# Nanobody substitutions against GcvH

The target is the glycine cleavage system protein GcvH from a Clostridiaceae bacterium.

Target sequence: MAIVKEDLLYTRSHEWVRFADGLATIGITDYARNELGELVFAEAVSSGRRVVPGQSVGAIESVKVAADILSPLTGEIVESRTEIGDELDQLTADPYAVWFVVIRPDHLSELDDLMDAAAYEDFCASEG

Starting nanobody, numbered sequentially along the chain: QVQLVESGGGLVQAGGSLRLSCAASGRTDIISRMGWFRQAPGKERESVAAIYLYFRSAHYADSVKGRFTISRDNSKNTVYLQMNSLKPEDTAVYYCAARLPALFRPAGEYDYWGQGTQVTVSS

Backbone model:
């Protein structure tokens, strides 16, 4: 069973979100990392770009599959982890330590649509 | 919901250059990746180049590295393939393709395809 952190919010597309000090930090969950397997590529969208829910804020590829990292929020990317493509081993080892982007949300109410850890665990079990 | 139209193909002498364009229309706001593929007679379709639309990382087939460049004009929803130092082996129908955001799909799968444009390189 994939590791799920209690202090984060989660999306149905398997991003984790840490909300602190008015900013939302986005990465991929351990579930997503397990599903990808051996990673060969990762990149984050540059800061300064505006996004809405469902738009890509980054990409990650393994030997066989690729996935987009989707924004759960409307807002501006205020920080981008430009070195993430050089950190694939770290991302594999602990996906909660290696974020992709930080978003300044336009609408904090969009966070209410995200799952807490317990809801995310139930969601992953139902995906089975 | 996404339509792709290629242009810029034609006949060119070996050593020459050609620039292909792919115009995307419809729900272009949700496209995450676009690419160019080619298929020569009697061969399987192969990836040539790809680009993620929200950052400028590009991927190239080994056979075209250093000669072909993929790029994008954000204001026009258009992706280009600049083909330099063309060889007769580059003769093929070139297809533009677009990929929507996806979870855990094969890296080479694309959702929308153009009609193709013929590139012929004479010796």
């Amino acid at each position: 069973m994939a590791i799920v952190k209690e202090d984060l919010l989660y999306t149905r597309s398997h991003e984790w979100v840490r909300f602190a000090d008015g900013l939302a930090t986005i990465g991929i969950t351990d579930y997503a990392r397990n599903e990808l397997g051996e990673l060969v590529f990762a990149e984050a969208v540059s800061s300064g770009r505006r996004v809405v829910p469902g738009q890509s804020v980054g990409a990650i590829e393994s030997v066989k599959v690729a996935a987009d990292i989707l924004s759960p929020l409307t807002g501006e990317i205020v920080e981008s982890r430009t070195e993430i493509g050089d950190e694939l081993d770290q991302l594999t080892a602990d996906p909660y330590a290696v974020w992709f982007v930080v978003i300044r949300p336009d609408h904090l109410s969009e966070l209410d649509d995200l799952m807490d850890a317990a809801a995310y665990e139930d969601f992953c079990a139902s995906e089975g | 919901q996404v339509q792709l139209v290629e242009s810029g193909g034609g006949l060119v002498q070996a050593g020459g250059s050609l620039r292909l364009s792919c115009a995307a229309s419809g729900r272009t706001d949700i496209i995450s990746r676009m690419g160019w593929f080619r298929q020569a007679p009697g061969k399987e379709r192969e990836s040539v180049a790809a680009i993620y639309l929200y950052f400028r990382s590009a991927h190239y087939a080994d056979s075209v590295k250093g000669r072909f460049t993929i790029s994008r004009d954000n204001s026009k929803n258009t992706v280009y393939l600049q083909m330099n130092s063309l060889k007769p082996e580059d003769t093929a129908v070139y297809y533009c393709a677009a990929r929507l955001p996806a979870l855990f799909r094969p890296a080479g799968e694309y959702d929308y395809w153009g009609q193709g444009t013929q590139v012929t390189v004479s010796s």

All structures and the effects of every sequence change are computed rather than measured.

## Tyrosine in place of Ala102

Here is the call for tyrosine at the binder's CDR3 position 102: predicted binding is down. Alanine hydrogen-bonds through its backbone to target Asp68, whereas the mutant has no reliable placement. A large ring may not fit where the two backbones run so close.

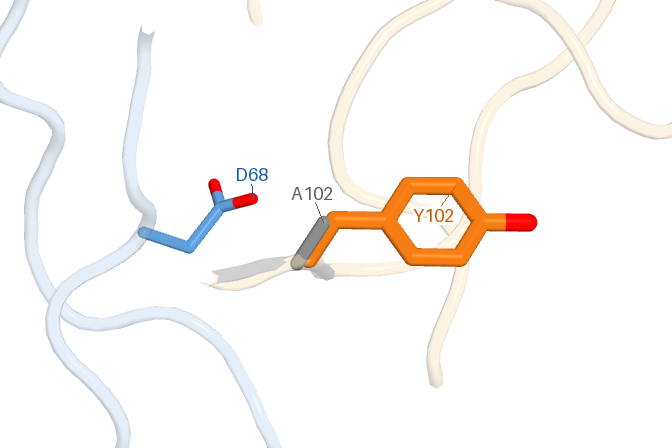
Tyrosine replacing Ala102 near target Asp68, with the old side chain gray, the new one orange and target residues blue. Each close-up shows one of several predicted models, with close polar atoms joined by dashes; the text counts only contacts that most of the models share.

## Histidines in place of Arg33 and Phe104

One would expect this double histidine mutant to bind much more weakly than the running best. In CDR1, Arg33 forms a salt bridge with target Glu61. In CDR3, Phe104 nestles among target His14, Ala32, Glu35, Leu36 and Ala67. The mutant's position is uncertain. Histidine is usually uncharged and is more polar than phenylalanine, so either substitution could be responsible.

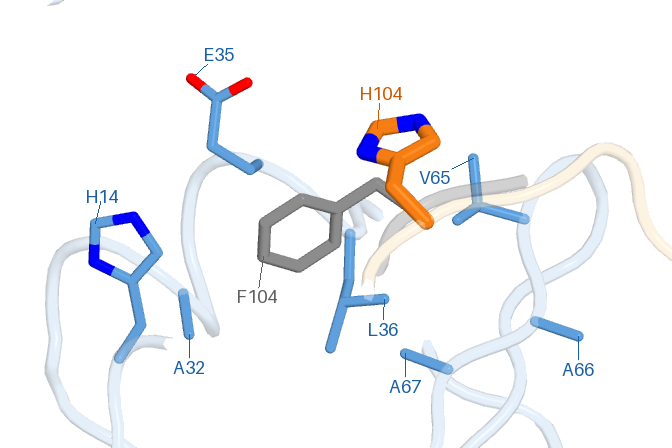
Histidine replacing Phe104 near target His14, Ala32 and Leu36.

## Leucine in place of Ser32, phenylalanine in place of Tyr54

Introduced into the running best, these substitutions produce a large predicted loss in binding. The binder's Ser32, in CDR1, hydrogen-bonds to target Asp68, while Tyr54, in CDR2, rests against target Val45 and Arg49. Both lose a hydroxyl, and no dependable complex emerges. Leucine cannot supply serine's hydrogen bond, though its share of the loss is unknown.

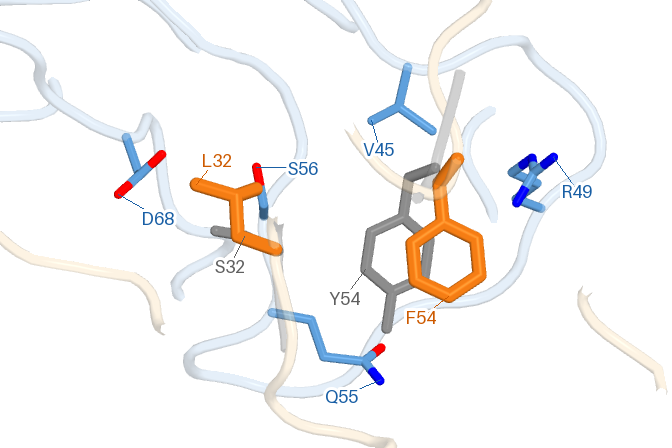
Leucine replacing Ser32 and phenylalanine replacing Tyr54, near target Val45, Arg49 and Asp68.

## Methionine in place of Tyr54

What methionine at binder position 54 does, basically, is leave predicted binding about as it was. It touches target Val45 and Arg49 just as tyrosine does, suggesting that neither ring nor hydroxyl is essential. The starting design remains the running best.

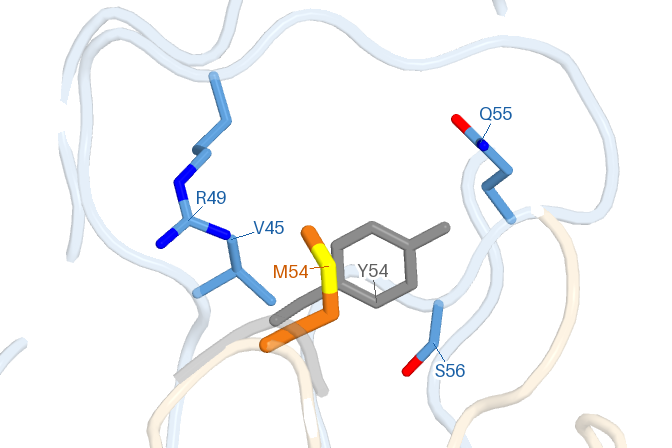
Methionine replacing Tyr54 beside target Val45 and Arg49.

## Tyrosines in place of Arg99 and Phe104

Two CDR3 tyrosines in the binder, at 99 and 104, sharply weaken modelled binding. Arg99 only grazes target Ala66, while Phe104 fills the pocket by target His14 and Leu36. The mutant cannot be placed with confidence, so the lost charge and the added pocket hydroxyl cannot be judged separately.

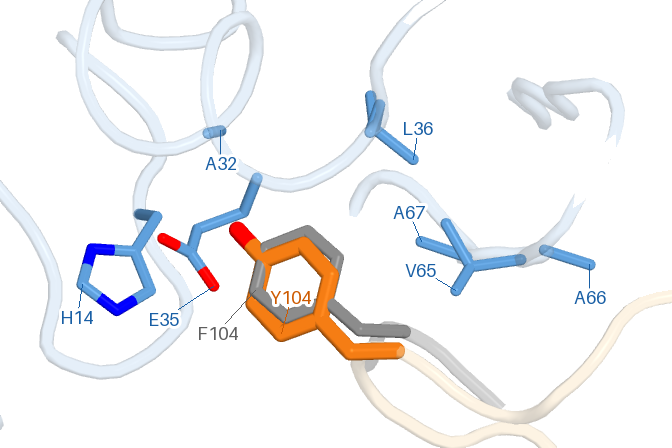
Tyrosine replacing Phe104 near target His14, Leu36 and Ala67.

## Leucine in place of Phe55, isoleucine in place of Arg99

Should the binder carry both substitutions, its predicted affinity will hold roughly steady. In CDR2, Phe55 covers target Glu43, Ala44, Val45, Gly58 and Ala59; the smaller leucine keeps Glu43 and Val45. Ile99 makes no lasting contact. Elsewhere, binder Leu103 gains target His14, while binder Asp29 and Tyr54 let go of target Gln55 and Val45, respectively. The pair is not carried forward.

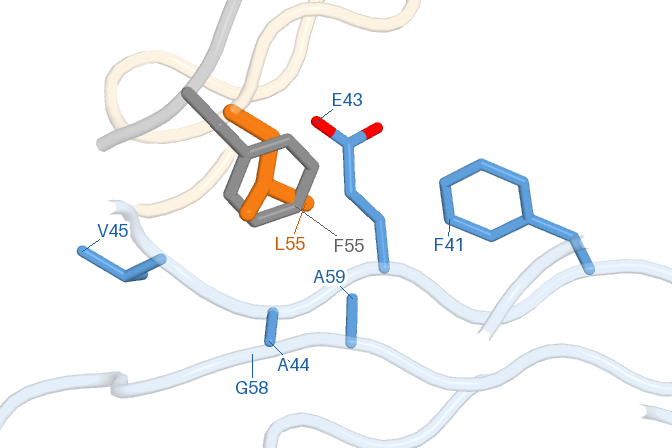
Leucine replacing Phe55 near target Glu43, Val45 and Ala59.

## Glutamines in place of Asp29 and Phe104

Here is the call for these two binder glutamines: predicted binding is far down. Asp29, in CDR1, has a backbone hydrogen bond to target Gln55, which another side chain could in principle preserve. The mutant finds no convincing position, and a polar amide in Phe104's largely nonpolar pocket seems the likelier cause, though neither substitution is isolated.

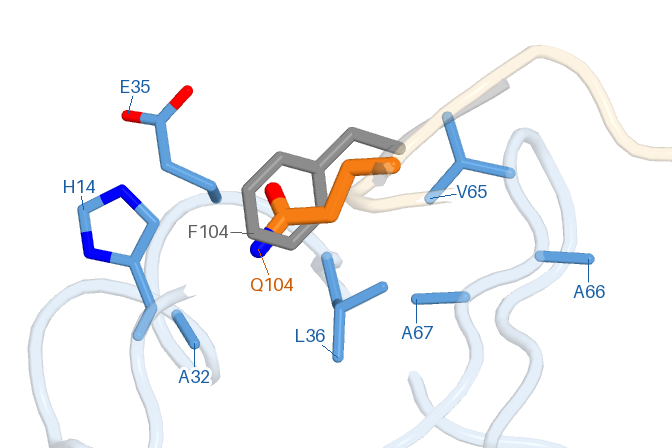
Glutamine replacing Phe104 near target His14, Ala32 and Leu36.

## Tyrosine in place of Phe104, isoleucine in place of Arg105

One would expect this CDR3 mutant to bind more tightly than the running best. Tyr104 occupies the same pocket, trading target Glu35 for Val65, and both positions keep their backbone hydrogen bonds to target Ala66. Binder Arg99 gains a salt bridge with target Asp68, and binder Leu103 shifts from target Ser13 to Leu70.

Isoleucine favors extended backbones and may steady this pairing, though the credit cannot be divided. The pocket evidently can accommodate tyrosine. This mutant becomes the running best.

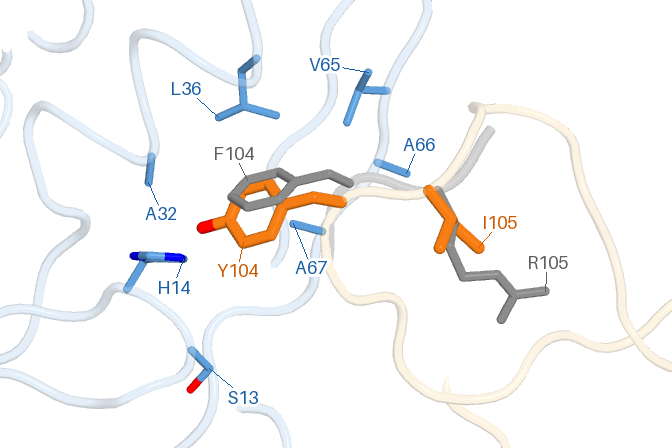
Tyrosine replacing Phe104 and isoleucine replacing Arg105, near target His14, Val65 and Ala66.

## Asparagine in place of Pro101, phenylalanine in place of Tyr104

Introduced into the running best, this CDR3 pair produces a steep fall in computed binding. Pro101 lies against target Asp68 and Leu70; asparagine keeps Leu70 and hydrogen-bonds to the backbone of target Gly54. Phe104 regains target Glu35 in exchange for Val65, and binder Leu103 returns from target Leu70 to Ser13. These modest changes do not explain the loss.

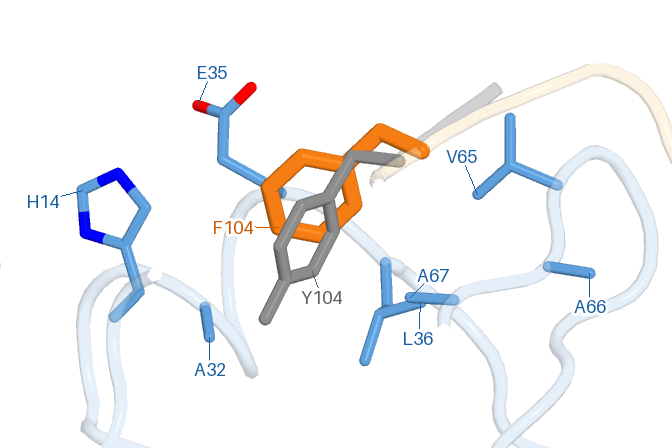
Phenylalanine replacing Tyr104 near target Glu35, Leu36 and Val65.

## Histidine in place of Tyr52, phenylalanine in place of Tyr54

What this CDR2 pair does, basically, is greatly reduce predicted binding. Tyr52 lies across target Phe41, Ala59 and Glu61 and hydrogen-bonds to that glutamate; Tyr54 contacts target Val45 and Arg49. The mutant's placement is unresolved. Histidine may be too short to do Tyr52's job, but phenylalanine at 54 could also contribute.

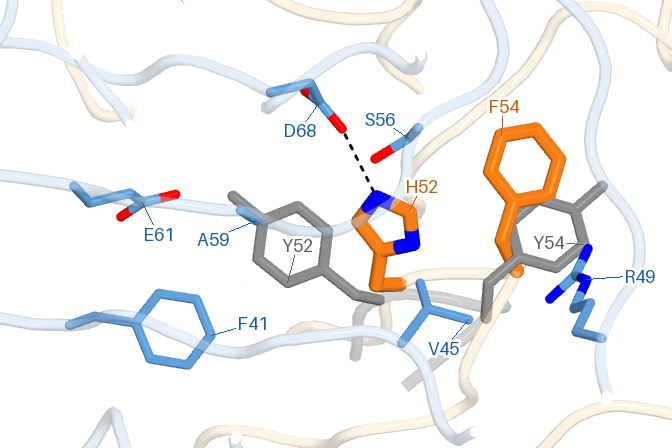
Histidine replacing Tyr52 and phenylalanine replacing Tyr54, near target Phe41, Arg49 and Glu61.

## Leucine in place of Phe55, phenylalanine in place of Tyr104

Leucine at 55 with phenylalanine at 104 in the binder strengthens predicted binding. Leu55 retains target Glu43, Ala44 and Val45 while giving up Gly58 and Ala59. Phe104 again swaps target Val65 for Glu35, and binder Leu103 moves from target Leu70 to Ser13. The contacts offer no clear reason for the gain. This is the new running best, differing from the start by Leu55 and Ile105.

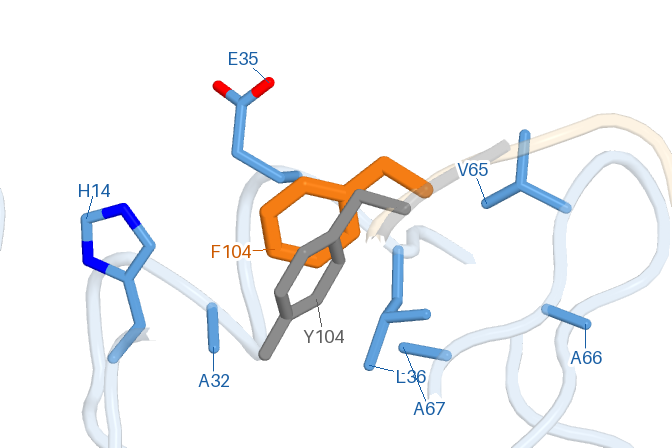
Phenylalanine replacing Tyr104 near target His14, Glu35 and Val65.

## Leucine in place of Tyr52

Should the binder carry leucine at 52, its predicted affinity will fall sharply. Leucine still reaches target Phe41 but loses Ala59 and Glu61, including the hydrogen bond. This single substitution suggests that tyrosine's long ring and polar tip suit the site better than a purely greasy side chain.

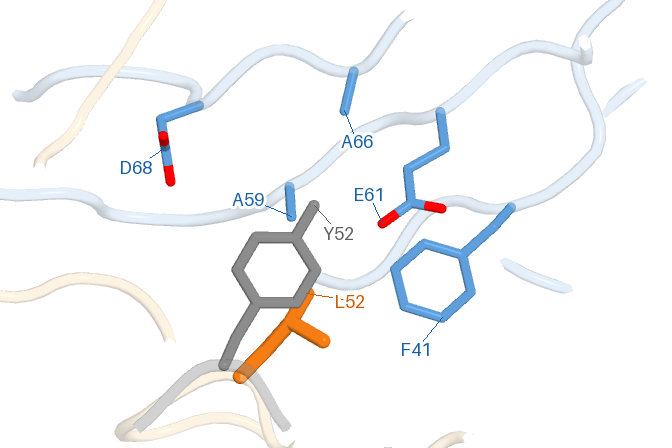
Leucine replacing Tyr52 near target Phe41, Ala59 and Glu61.

## Phenylalanine in place of Leu55, aspartate in place of Arg99

Here is the call for this binder pair: modelled binding is down by a wide margin. In the running best, Leu55 sits on target Glu43, Ala44 and Val45, and Arg99 pairs with target Asp68. The mutant has no trustworthy arrangement. Aspartate would turn that attraction into repulsion, although restoring the ring at 55 may cost something too.

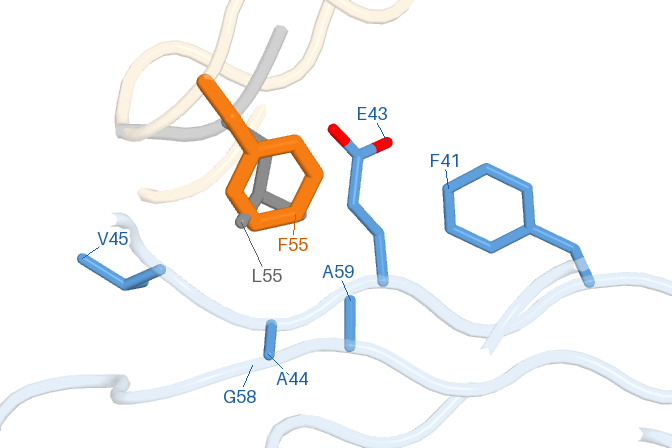
Phenylalanine replacing Leu55 near target Glu43, Ala44 and Val45.

## Arginine in place of Ser32, tryptophan in place of Phe104

One would expect this mutant to bind far more weakly than the running best. Arg32 hydrogen-bonds to target Ser56, abandoning serine's partner, target Asp68. Trp104 stays in the pocket but loses target Glu35. Binder Pro101 also leaves target Asp68, while binder Tyr54 gains target Val45, Ser56 and Gly58. The larger side chains may push the binder away from its fit around Asp68.

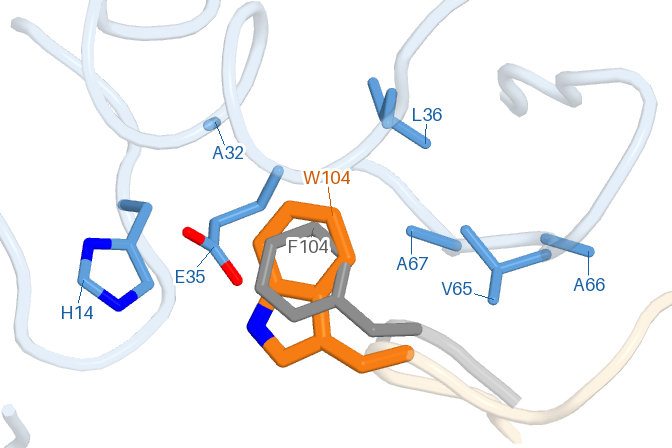
Tryptophan replacing Phe104 near target His14, Glu35 and Leu36.

## Asparagine in place of Pro101

Introduced alone into the running best, asparagine at binder position 101 produces a predicted gain in binding. Proline touches target Asp68; asparagine instead meets target Leu70 and hydrogen-bonds to the backbone of Gly54 in a target loop, which proline's side chain cannot do. This mutant becomes the running best.

That bond cannot be the whole story, since it also forms in the earlier Asn101 mutant that fares poorly. The two differ only at binder position 55, so here the predictions prefer leucine to phenylalanine.

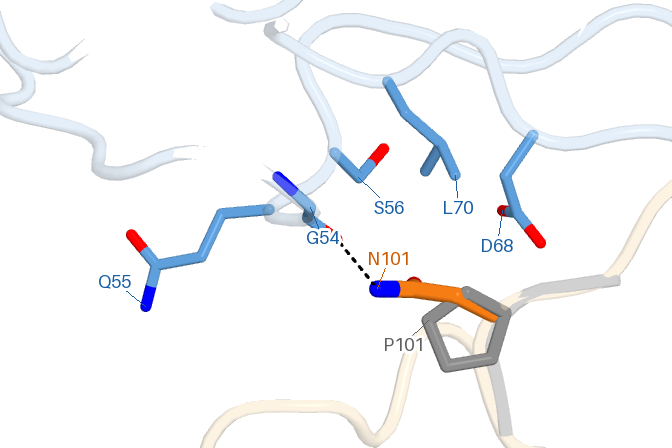
Asparagine replacing Pro101 near target Gly54, Asp68 and Leu70.

## Isoleucine in place of Leu55

What isoleucine at binder position 55 does, basically, is cut predicted binding severely. Leucine now touches target Phe41, Glu43, Ala44 and Val45, and isoleucine loses only Ala44. That seems little for such a drop, but branching closer to the backbone may fit this surface poorly.

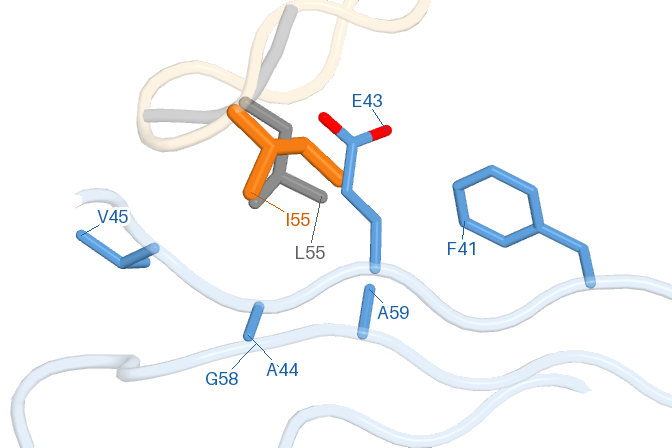
Isoleucine replacing Leu55 near target Phe41, Ala44 and Val45.

## Lysines in place of Tyr52 and Leu100

Lysines at 52 and 100 in the binder greatly weaken predicted binding. Tyr52 engages target Phe41, Ala59 and Glu61, while Leu100, in CDR3, just brushes target Asp68. Despite the nearby acids, the mutant settles into no credible complex. Losing Tyr52's ring and hydroxyl is a plausible cause, though Lys100 is untested alone.

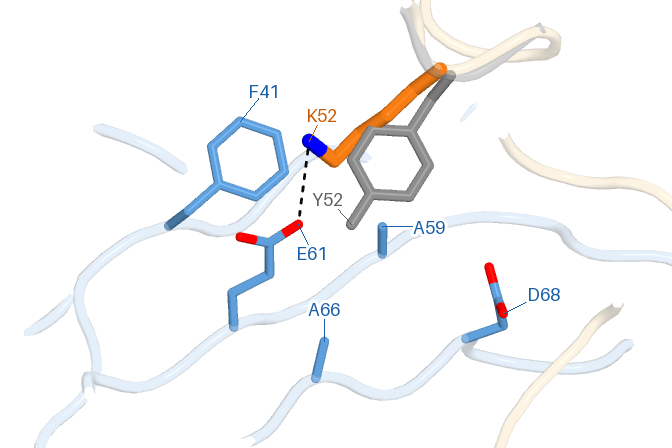
Lysine replacing Tyr52 near target Phe41, Ala59 and Glu61.

## Isoleucine in place of Leu55, threonine in place of Leu103

Should the binder carry this pair, its predicted affinity will fall. Ile55 again misses target Ala44. In CDR3, Thr103 touches target Ser13 as leucine does, and binder Phe104 adds target Val65. The loss is milder than with Ile55 alone, hinting that threonine partly compensates.

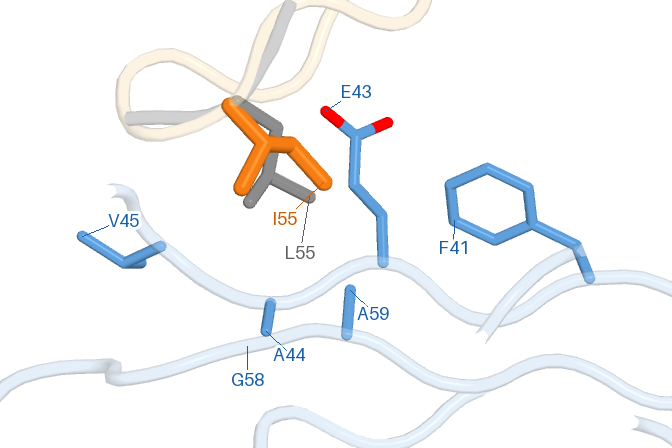
Isoleucine replacing Leu55 near target Glu43, Ala44 and Val45.

## What GcvH wants from a binder

The best design overall carries Leu55, Asn101 and Ile105. It is predicted to bind far better than the start, with a confidently modelled interface.

Final sequence: QVQLVESGGGLVQAGGSLRLSCAASGRTDIISRMGWFRQAPGKERESVAAIYLYLRSAHYADSVKGRFTISRDNSKNTVYLQMNSLKPEDTAVYYCAARLNALFIPAGEYDYWGQGTQVTVSS

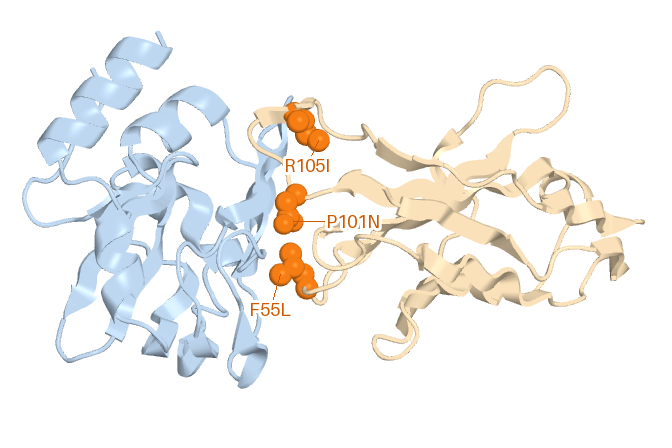
The whole final complex, with the target pale blue, the binder pale orange and side chains that differ from the start as orange spheres.

In CDR3, the predictions favor backbone pairing: binder Ala102 with target Asp68, Phe104 and Ile105 with target Ala66, and Ala107 with target Lys64. They favor a small side chain at 102 and phenylalanine, or in some settings tyrosine, in the pocket at 104. Asparagine at 101 helps when leucine occupies 55.

In CDR2, they favor tyrosine at 52, spanning target Phe41 and Glu61, and leucine at 55, while 54 tolerates methionine. The target's acids have polar partners worth keeping: binder Arg33 for Glu61, Ser57 for Glu43, and Ser32 and Arg99 for Asp68.

The predictions most clearly disfavor leucine at binder position 52, isoleucine at 55 and tyrosine at 102. Bulky residues at 32, aspartate at 99, and histidine, glutamine or tryptophan at 104 also look unpromising, though each appears only alongside another substitution.